# Side-chain changes in a minibinder against a Rieske domain

The target was a Rieske domain-containing protein from Gammaproteobacteria.

Target sequence: MAYQVLEKLHRLQDGFIQSYRVGTVDVLLVQWQGRLYGFHNHCPHQGAPLHHGAVFDGVIRCPLHGLEYRLEDGEPITGFSGTLKRIDLIYEGATVGVDLSGMPLG

Starting minibinder: SSNEDYEFVYQMLQILIREYPNGDEAVRREIRKLLRRKNRSAERALRIVQRTLEKMRREGDREYVRYLEQLIRVAEAVVREERRRSQ

Backbone model:
């Protein structure tokens, strides 16, 4: 396992949304109602980054065209877009990150 | 697994932080809900927090250690509640 740290746990709070570059992938980290979610930071519709969007009611809204996705499973609310590509989060001590061996590295 | 244990401790910590303004009983109530969802006893939860605290002390994360120490006190209270109910 090749662990890459994204963030320290004590810096996270509900409403947190940030993008992290990991190899060739931008990783979106979101916290909502005490839970962490990881996705490719790539809206399935036209590839827009999601970290400038809005998070509310268990949904993330893409800033480009307002397409909304459920945080629980990445599924689109409207049904007119693809599903957000999930990234499994790894917890190590006081940090959260990703396993590089499961990610494209350019 | 250790990843599941760290995630579990984080979830307990988020409950503590979120519910702290609402008082000790609110924190314990939400911790008991989490324990039921995870099918875990309070005694197991306490051991996991203790192990995590030992690791964080060695790594020198003083702020996280303070939170974990507070979480241990909550977990101990929930253990006492479980023991009373099982008698």

Nothing was measured in a lab, so every structure and outcome here is a computer prediction.

## Binder helices 1 and 4

Round 1 changed Tyr6 to Leu, Glu7 to Ser and Arg18 to Pro, all in the binder's first helix. The starting design had no reliable placement on the target, so their contacts were unknown. Relative to that parent, the variant was predicted to bind worse and was dropped. Its placement was uncertain too. Proline may have disturbed the helix, but no change was isolated.

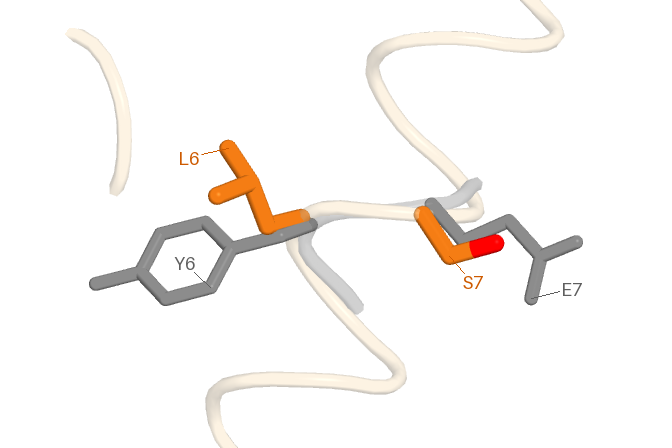
Tyr6 to Leu and Glu7 to Ser, with the old binder laid onto the new pose and no target residue near enough to draw (old side chains are gray, new ones orange and target residues blue throughout). Only one of the repeated predictions is pictured each time, with dashes for its possible hydrogen bonds; the text follows the consensus of the predictions, so the two can differ.

Round 2 changed Tyr67 to Leu in helix 4, again with no known contacts to start from. With leucine in place, the binder was predicted to hold the target far more tightly, and this became the parent. It now had a defined pose, in which Leu67 just grazed target His10. So light a contact hardly explained the gain; perhaps the larger tyrosine had obstructed docking.

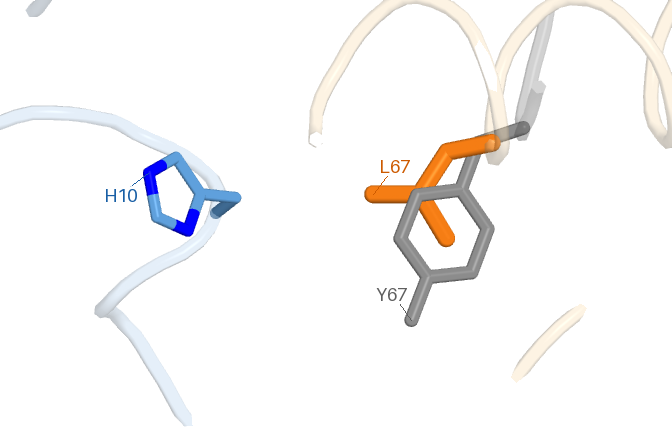
Tyr67 to Leu beside target His10.

Round 3 changed Glu7 to Lys, Asp61 to Lys and Glu63 to Asp. Glu7 had rested on target Tyr91, the loop residue Asp61 had brushed target His10 and Ala94, and Glu63 in helix 4 had leaned on His10. With these included, the binder was expected to fall far short of the parent. It no longer docked convincingly. Two charge reversals and a shortened side chain arrived together, so the blame could not be assigned.

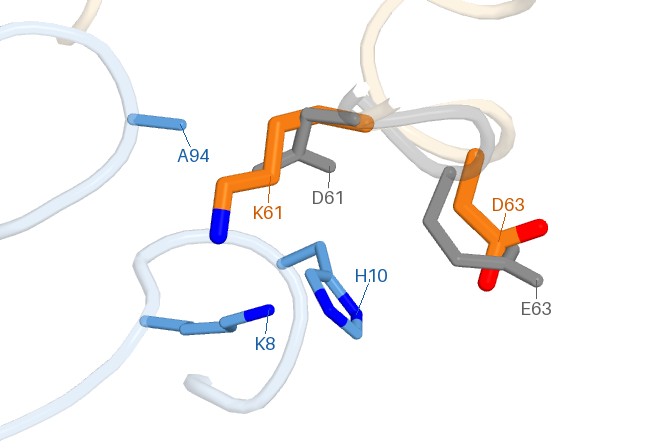
Glu63 to Asp and Asp61 to Lys, laid onto the earlier pose, with target Lys8, His10 and Ala94.

## The surfaces facing target Tyr91 and His10

Round 4 changed Tyr6 to Lys and Gln14 to Met. Tyr6 had lain across target Tyr91, Glu92 and Gly93, while Gln14 had hydrogen-bonded to target Gln31 and touched Gly34. Predicted binding suffered badly. Lys6 kept Tyr91 and formed a salt bridge with Glu92, Met14 kept only Gly34, and binder Asn3 gained a hydrogen bond to the backbone of target Leu89. However, binder Met56 left target Ala94 and Glu63 left His10. The new polar contacts apparently could not make up for the lost ones.

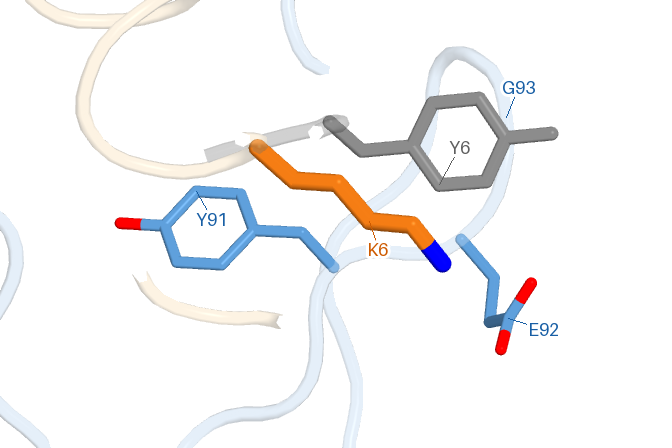
Tyr6 to Lys with target Tyr91, Glu92 and Gly93.

Round 5 changed Tyr10 to Phe and Asp61 to Asn. Tyr10 had nestled against target Leu9, Leu36 and Tyr91 and hydrogen-bonded to Gln31; Asp61 had only skimmed His10 and Ala94. Predicted affinity stood far below the parent's, and the pose became unreliable. Phenylalanine lacks the hydroxyl for that hydrogen bond and asparagine lacks the charge, so either loss could have mattered.

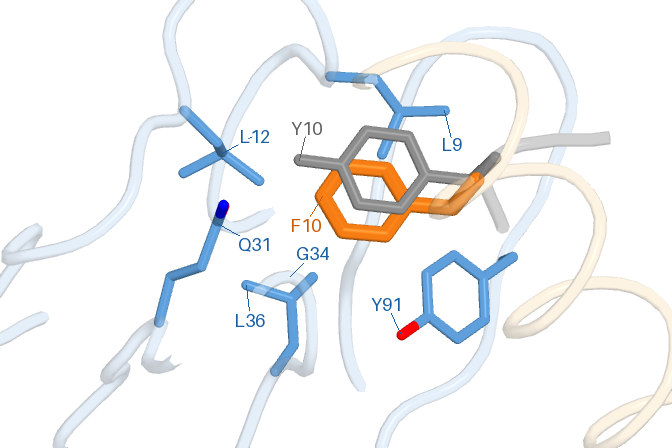
Tyr10 to Phe among target Leu9, Leu12, Gln31, Gly34, Leu36 and Tyr91.

Round 6 changed only Glu7 to Lys, where the binder met target Tyr91. Compared with the parent, it was predicted to bind worse and was set aside. Lys7 still lay against Tyr91, as its long aliphatic stem allows, so the contacts did not explain the drop.

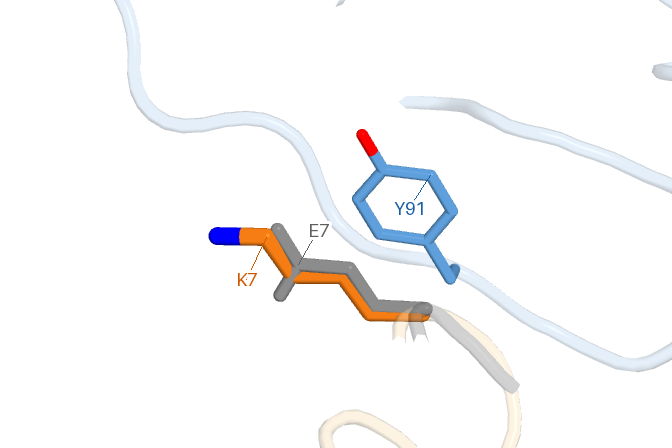
Glu7 to Lys next to target Tyr91.

Round 7 changed Glu7 to Gln at that same Tyr91 contact, and Lys55 to Arg in helix 3, where lysine had grazed target Glu92 and Gly93. Once both were made, the modelled grip was far looser. No trustworthy pose remained to show why two such mild substitutions cost so much.

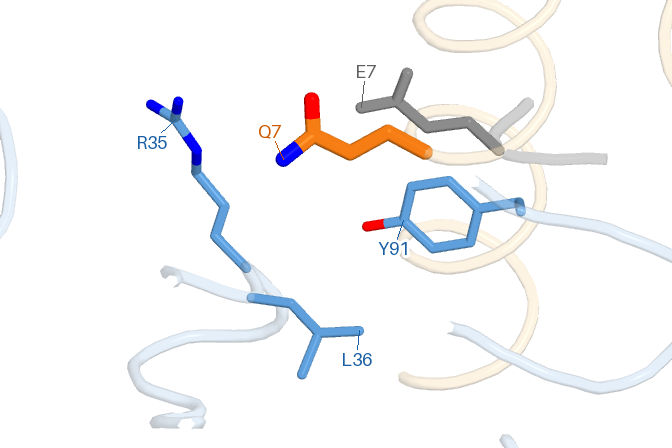
Glu7 to Gln near target Arg35, Leu36 and Tyr91.

Round 8 changed Glu30 to His in helix 2 and Arg84 to Glu in helix 4. Neither original residue had consistently touched the target. Carrying this pair, the binder was expected to underperform the parent. The replacements made no lasting contact either, so any effect was presumably indirect, through overall charge or helix stability.

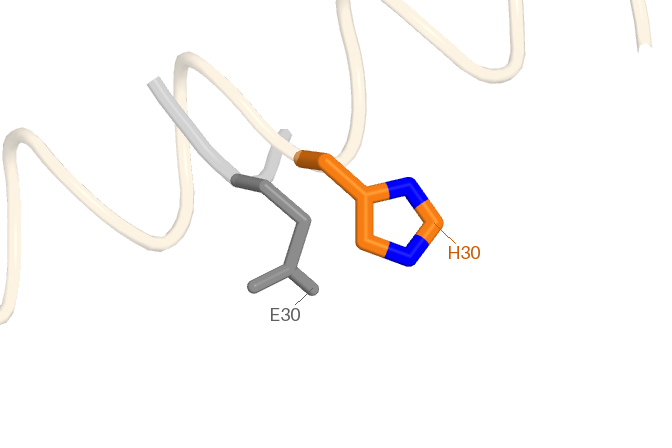
Glu30 to His, with no target residue close enough to draw.

Round 9 changed Glu63 to Gln, at the residue leaning on target His10. Computed binding fell sharply, and the binder lost its defined placement. Glutamine is nearly the same size as glutamate, which suggested that the negative charge mattered, perhaps through attraction to the histidine or nearby basic residues. The parent had shown no salt bridge there, however.

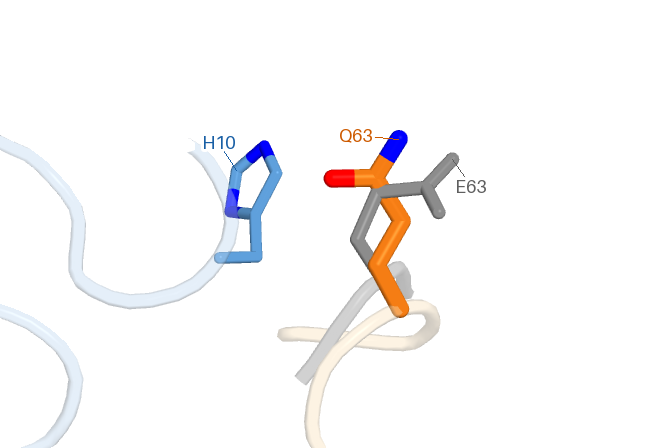
Glu63 to Gln beside target His10.

## Around target Leu12 and Gly34

Round 10 changed Gln14 to Ala and Ile17 to Arg in helix 1. Gln14 had hydrogen-bonded to target Gln31 and touched Gly34, whereas Ile17 had no regular partner on the target. Predicted affinity rose above the parent's, and both changes were carried forward. Ala14 gave up the hydrogen bond but stayed against Gly34, Arg17 hydrogen-bonded to the backbone of target Leu12, and binder Leu67 settled more fully onto His10. Arginine's reach probably helped, and alanine may have let the helix sit closer, but their shares were not separated.

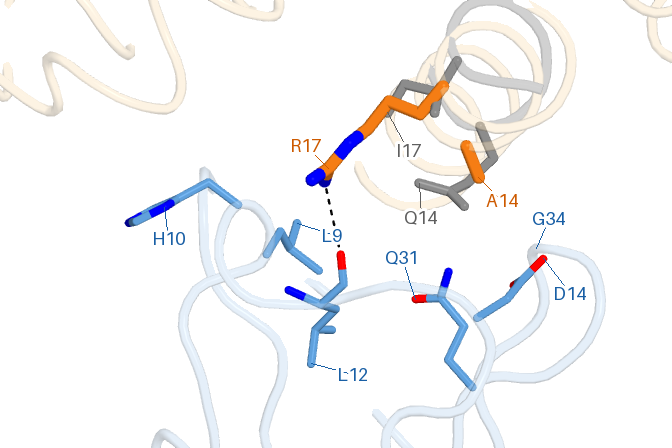
Gln14 to Ala and Ile17 to Arg with target Leu9, His10, Leu12, Asp14, Gln31 and Gly34.

Round 11 changed Arg17 to Met, replacing the side chain bonded to the backbone of target Leu12. Against the new parent, this was predicted to bind far worse. Met17, like the earlier isoleucine, found no stable contact. This single change suggested that length alone was insufficient, and that the position needed a hydrogen-bond donor such as arginine's guanidinium group.

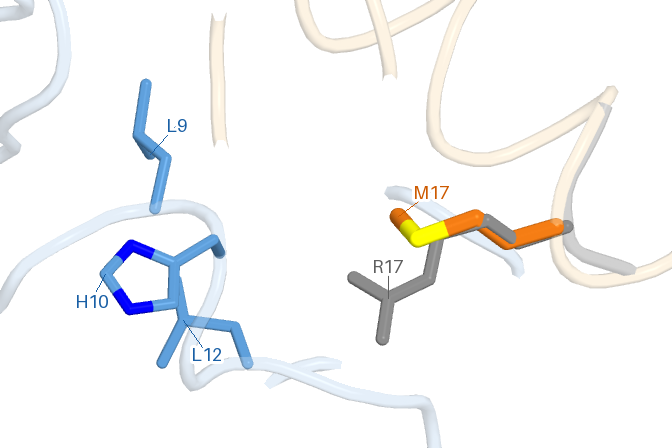
Arg17 to Met near target Leu9, His10 and Leu12.

Round 12 changed Arg18 to Gly and Glu63 to Leu. Arg18 had lightly touched target Asp14, Gln33 and Gly34, and Glu63 had rested on His10. With the pair in place, the binder was predicted to hold on far more weakly. Gly18 only brushed Asp14, and Leu63 still met His10, but binder Met56 came off target Ala94. Glycine tends to loosen helices and leucine removed the charge at 63, so both were plausible causes.

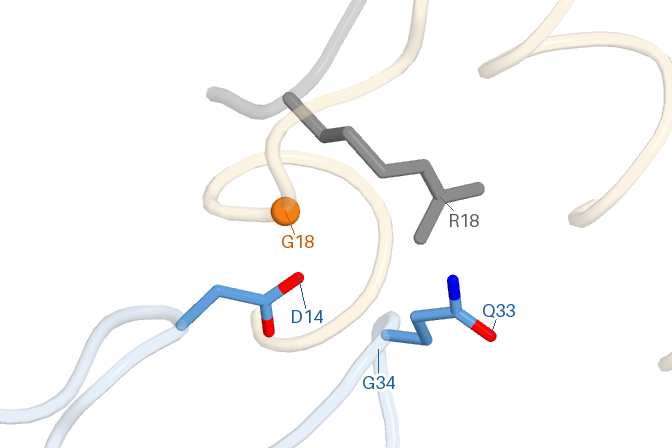
Arg18 to Gly with target Asp14, Gln33 and Gly34.

## The binder loop and the contacts around target Leu9

Round 13 changed Glu7 to Lys, Phe8 to Leu and Asp61 to Glu. Glu7 had sat on target Tyr91, Phe8 had made no consistent target contact, and Asp61 had just reached Ala94. With all three included, the binder was expected to outbind the parent, and it took over that role. Lys7 stayed on Tyr91, and binder Leu8 remained off the interface. Glu61 formed a salt bridge with target Lys8 and pressed against Ala94, while binder Arg18 settled onto target Gln33.

Glutamate's extra methylene probably brought the charge within reach of the lysine. That was the likeliest source of the gain, since Lys7 alone had hurt an earlier parent, but Glu61 was never tested by itself.

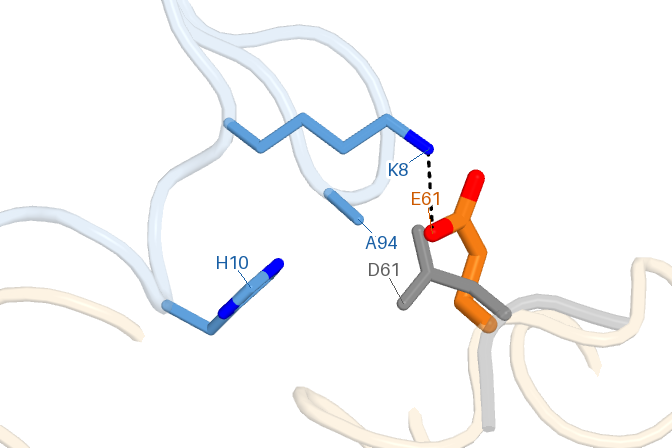
Asp61 to Glu with target Lys8, His10 and Ala94.

Round 14 changed Glu63 to Met at the contact with target His10. Predicted binding suffered heavily, and no dependable pose was found. Together with the glutamine result, this pointed to a need for the carboxylate, since neither a polar nor a greasy neutral side chain could stand in for it.

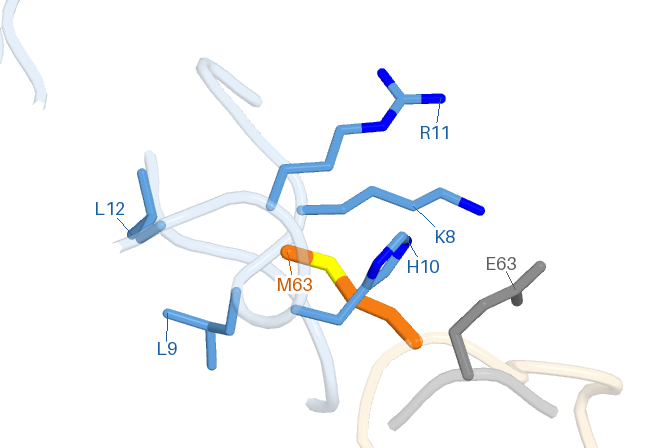
Glu63 to Met, laid onto the earlier pose, with target Lys8, Leu9, His10, Arg11 and Leu12.

Round 15 changed Tyr6 to Lys and Tyr10 to Trp. Tyr6 had covered target Tyr91, Glu92 and Gly93. Tyr10 had fitted among target Leu9, Leu12, Gln31, Leu36 and Tyr91, hydrogen-bonding to Gln31. Modelled affinity ended up far below the parent's. Trp10 kept all those contacts, and Lys6 again touched Tyr91 and paired with Glu92. Binder Asn3 traded target Ile90 for a hydrogen bond to the Leu89 backbone, and Glu61 lost its salt bridge to target Lys8. Asn3 had made the same bond in round 4, hinting that Lys6 shifted the binder's seating.

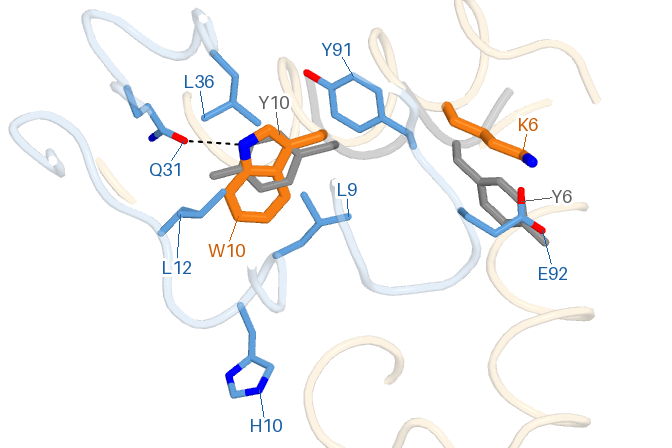
Tyr10 to Trp and Tyr6 to Lys with target Leu9, His10, Leu12, Gln31, Leu36, Tyr91 and Glu92.

Round 16 changed Tyr64 to Trp in helix 4, where tyrosine had lain against target Leu9 and Ala94. Relative to the parent, the variant was predicted to bind far worse. Trp64 kept both partners and added His10, but binder Arg18 lost its packing and backbone hydrogen bond with target Gln33, and the Glu61 salt bridge broke. The larger ring probably nudged the binder out of register, gaining contact locally at the expense of polar links elsewhere.

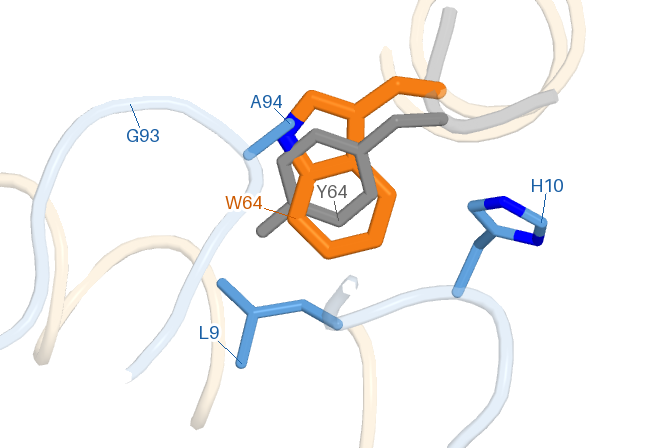
Tyr64 to Trp among target Leu9, His10, Gly93 and Ala94.

Round 17 changed Asn3 to Gln, Tyr10 to Trp and Glu63 to Asp. Asn3 had touched target Ile90 and hydrogen-bonded to the Tyr91 backbone, Tyr10 had occupied its site by Leu9 and Gln31, and Glu63 had met His10. Once these were made, predicted binding was far looser, with no credible docking. Each change altered the reach of an interface side chain. Asp63 had also accompanied the lost pose in round 3, so charge without length may not have sufficed there.

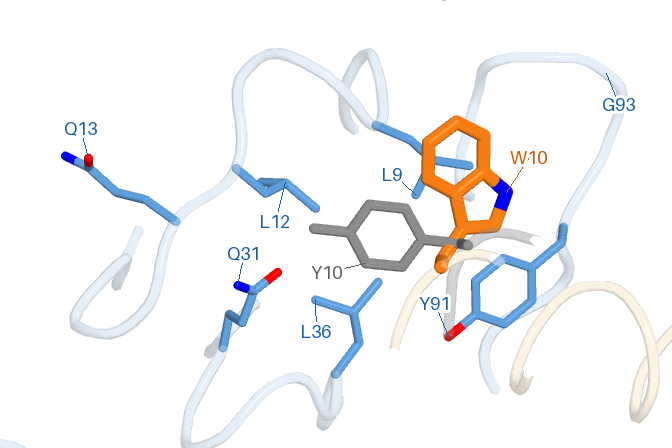
Tyr10 to Trp with target Leu9, Leu12, Gln13, Gln31, Leu36, Tyr91 and Gly93.

Round 18 changed Tyr6 to Phe, Tyr10 to Gln and Arg18 to Leu. Tyr6 had spanned target Tyr91 to Gly93, Tyr10 had combined broad packing with its bond to Gln31, and Arg18 had engaged Gln33 and its backbone. With these included, the binder was expected to trail the parent by a wide margin. Phe6 swapped Glu92 for Leu9, Gln10 retained only Leu9 and the Gln31 hydrogen bond, and Leu18 lost steady contact.

Binder Asn3 moved from Ile90 to Tyr91, binder Gln11 replaced Ala14 against target Gly34, and Tyr64 left Ala94. Losing the ring at 10 and the donor at 18 could both have contributed.

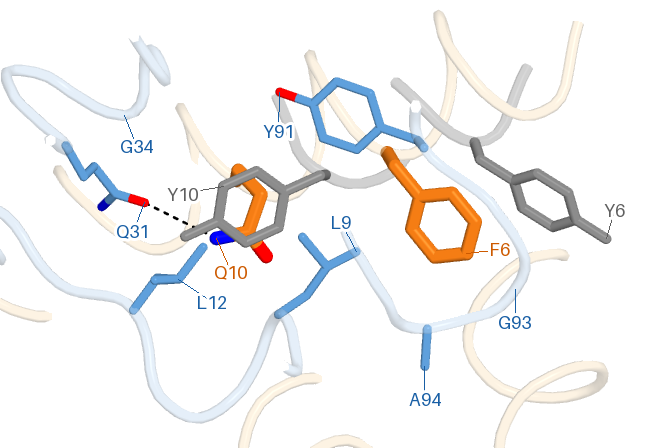
Tyr10 to Gln and Tyr6 to Phe with target Leu9, Leu12, Gln31, Gly34, Tyr91, Gly93 and Ala94.

## The whole interface

The best design came from round 13 and carried Glu7 to Lys, Phe8 to Leu, Gln14 to Ala, Ile17 to Arg, Asp61 to Glu and Tyr67 to Leu. It was predicted to bind far better than the start, with a confidently modelled interface.

Final sequence: SSNEDYKLVYQMLAILRREYPNGDEAVRREIRKLLRRKNRSAERALRIVQRTLEKMRREGEREYVRLLEQLIRVAEAVVREERRRSQ

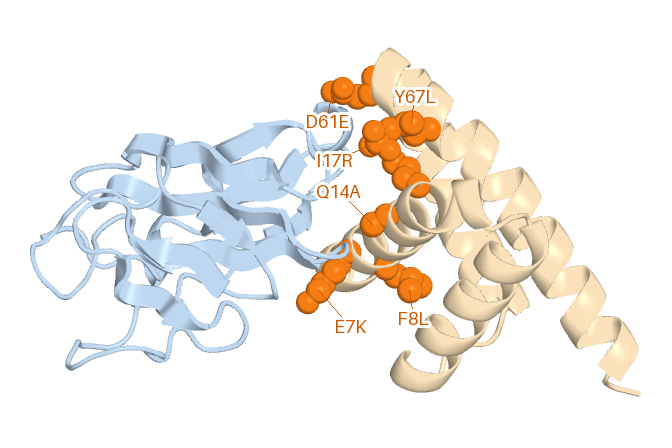
The final complex, with the target pale blue, the binder pale orange and side chains that differ from the start as orange spheres.

Along binder helix 1, the predictions favored Tyr10, with its ring against target Leu9, Leu12, Leu36 and Tyr91 and a hydrogen bond to Gln31. Asn3, Tyr6 and Lys7 covered the target stretch from Ile90 to Gly93. Small Ala14 sat against Gly34, while long donors at 17 and 18 reached the backbone of target Leu12 and Gln33. Of these, only Arg17 was supported by a single change.

On the other side, the predictions favored Glu63 and the compact Leu67 at target His10, Tyr64 against Leu9 and Ala94, and a full-length acid at 61 to reach Lys8. Met56 lay over target Gly93 and Ala94. They argued against neutral residues at 63, a nonpolar residue at 17, and bulkier rings at 64 or 67. Every variant that replaced Tyr6, Tyr10 or Arg18 also fared worse, though always alongside other changes. Above all, they discouraged gaining a local contact at the cost of those already holding the binder in place.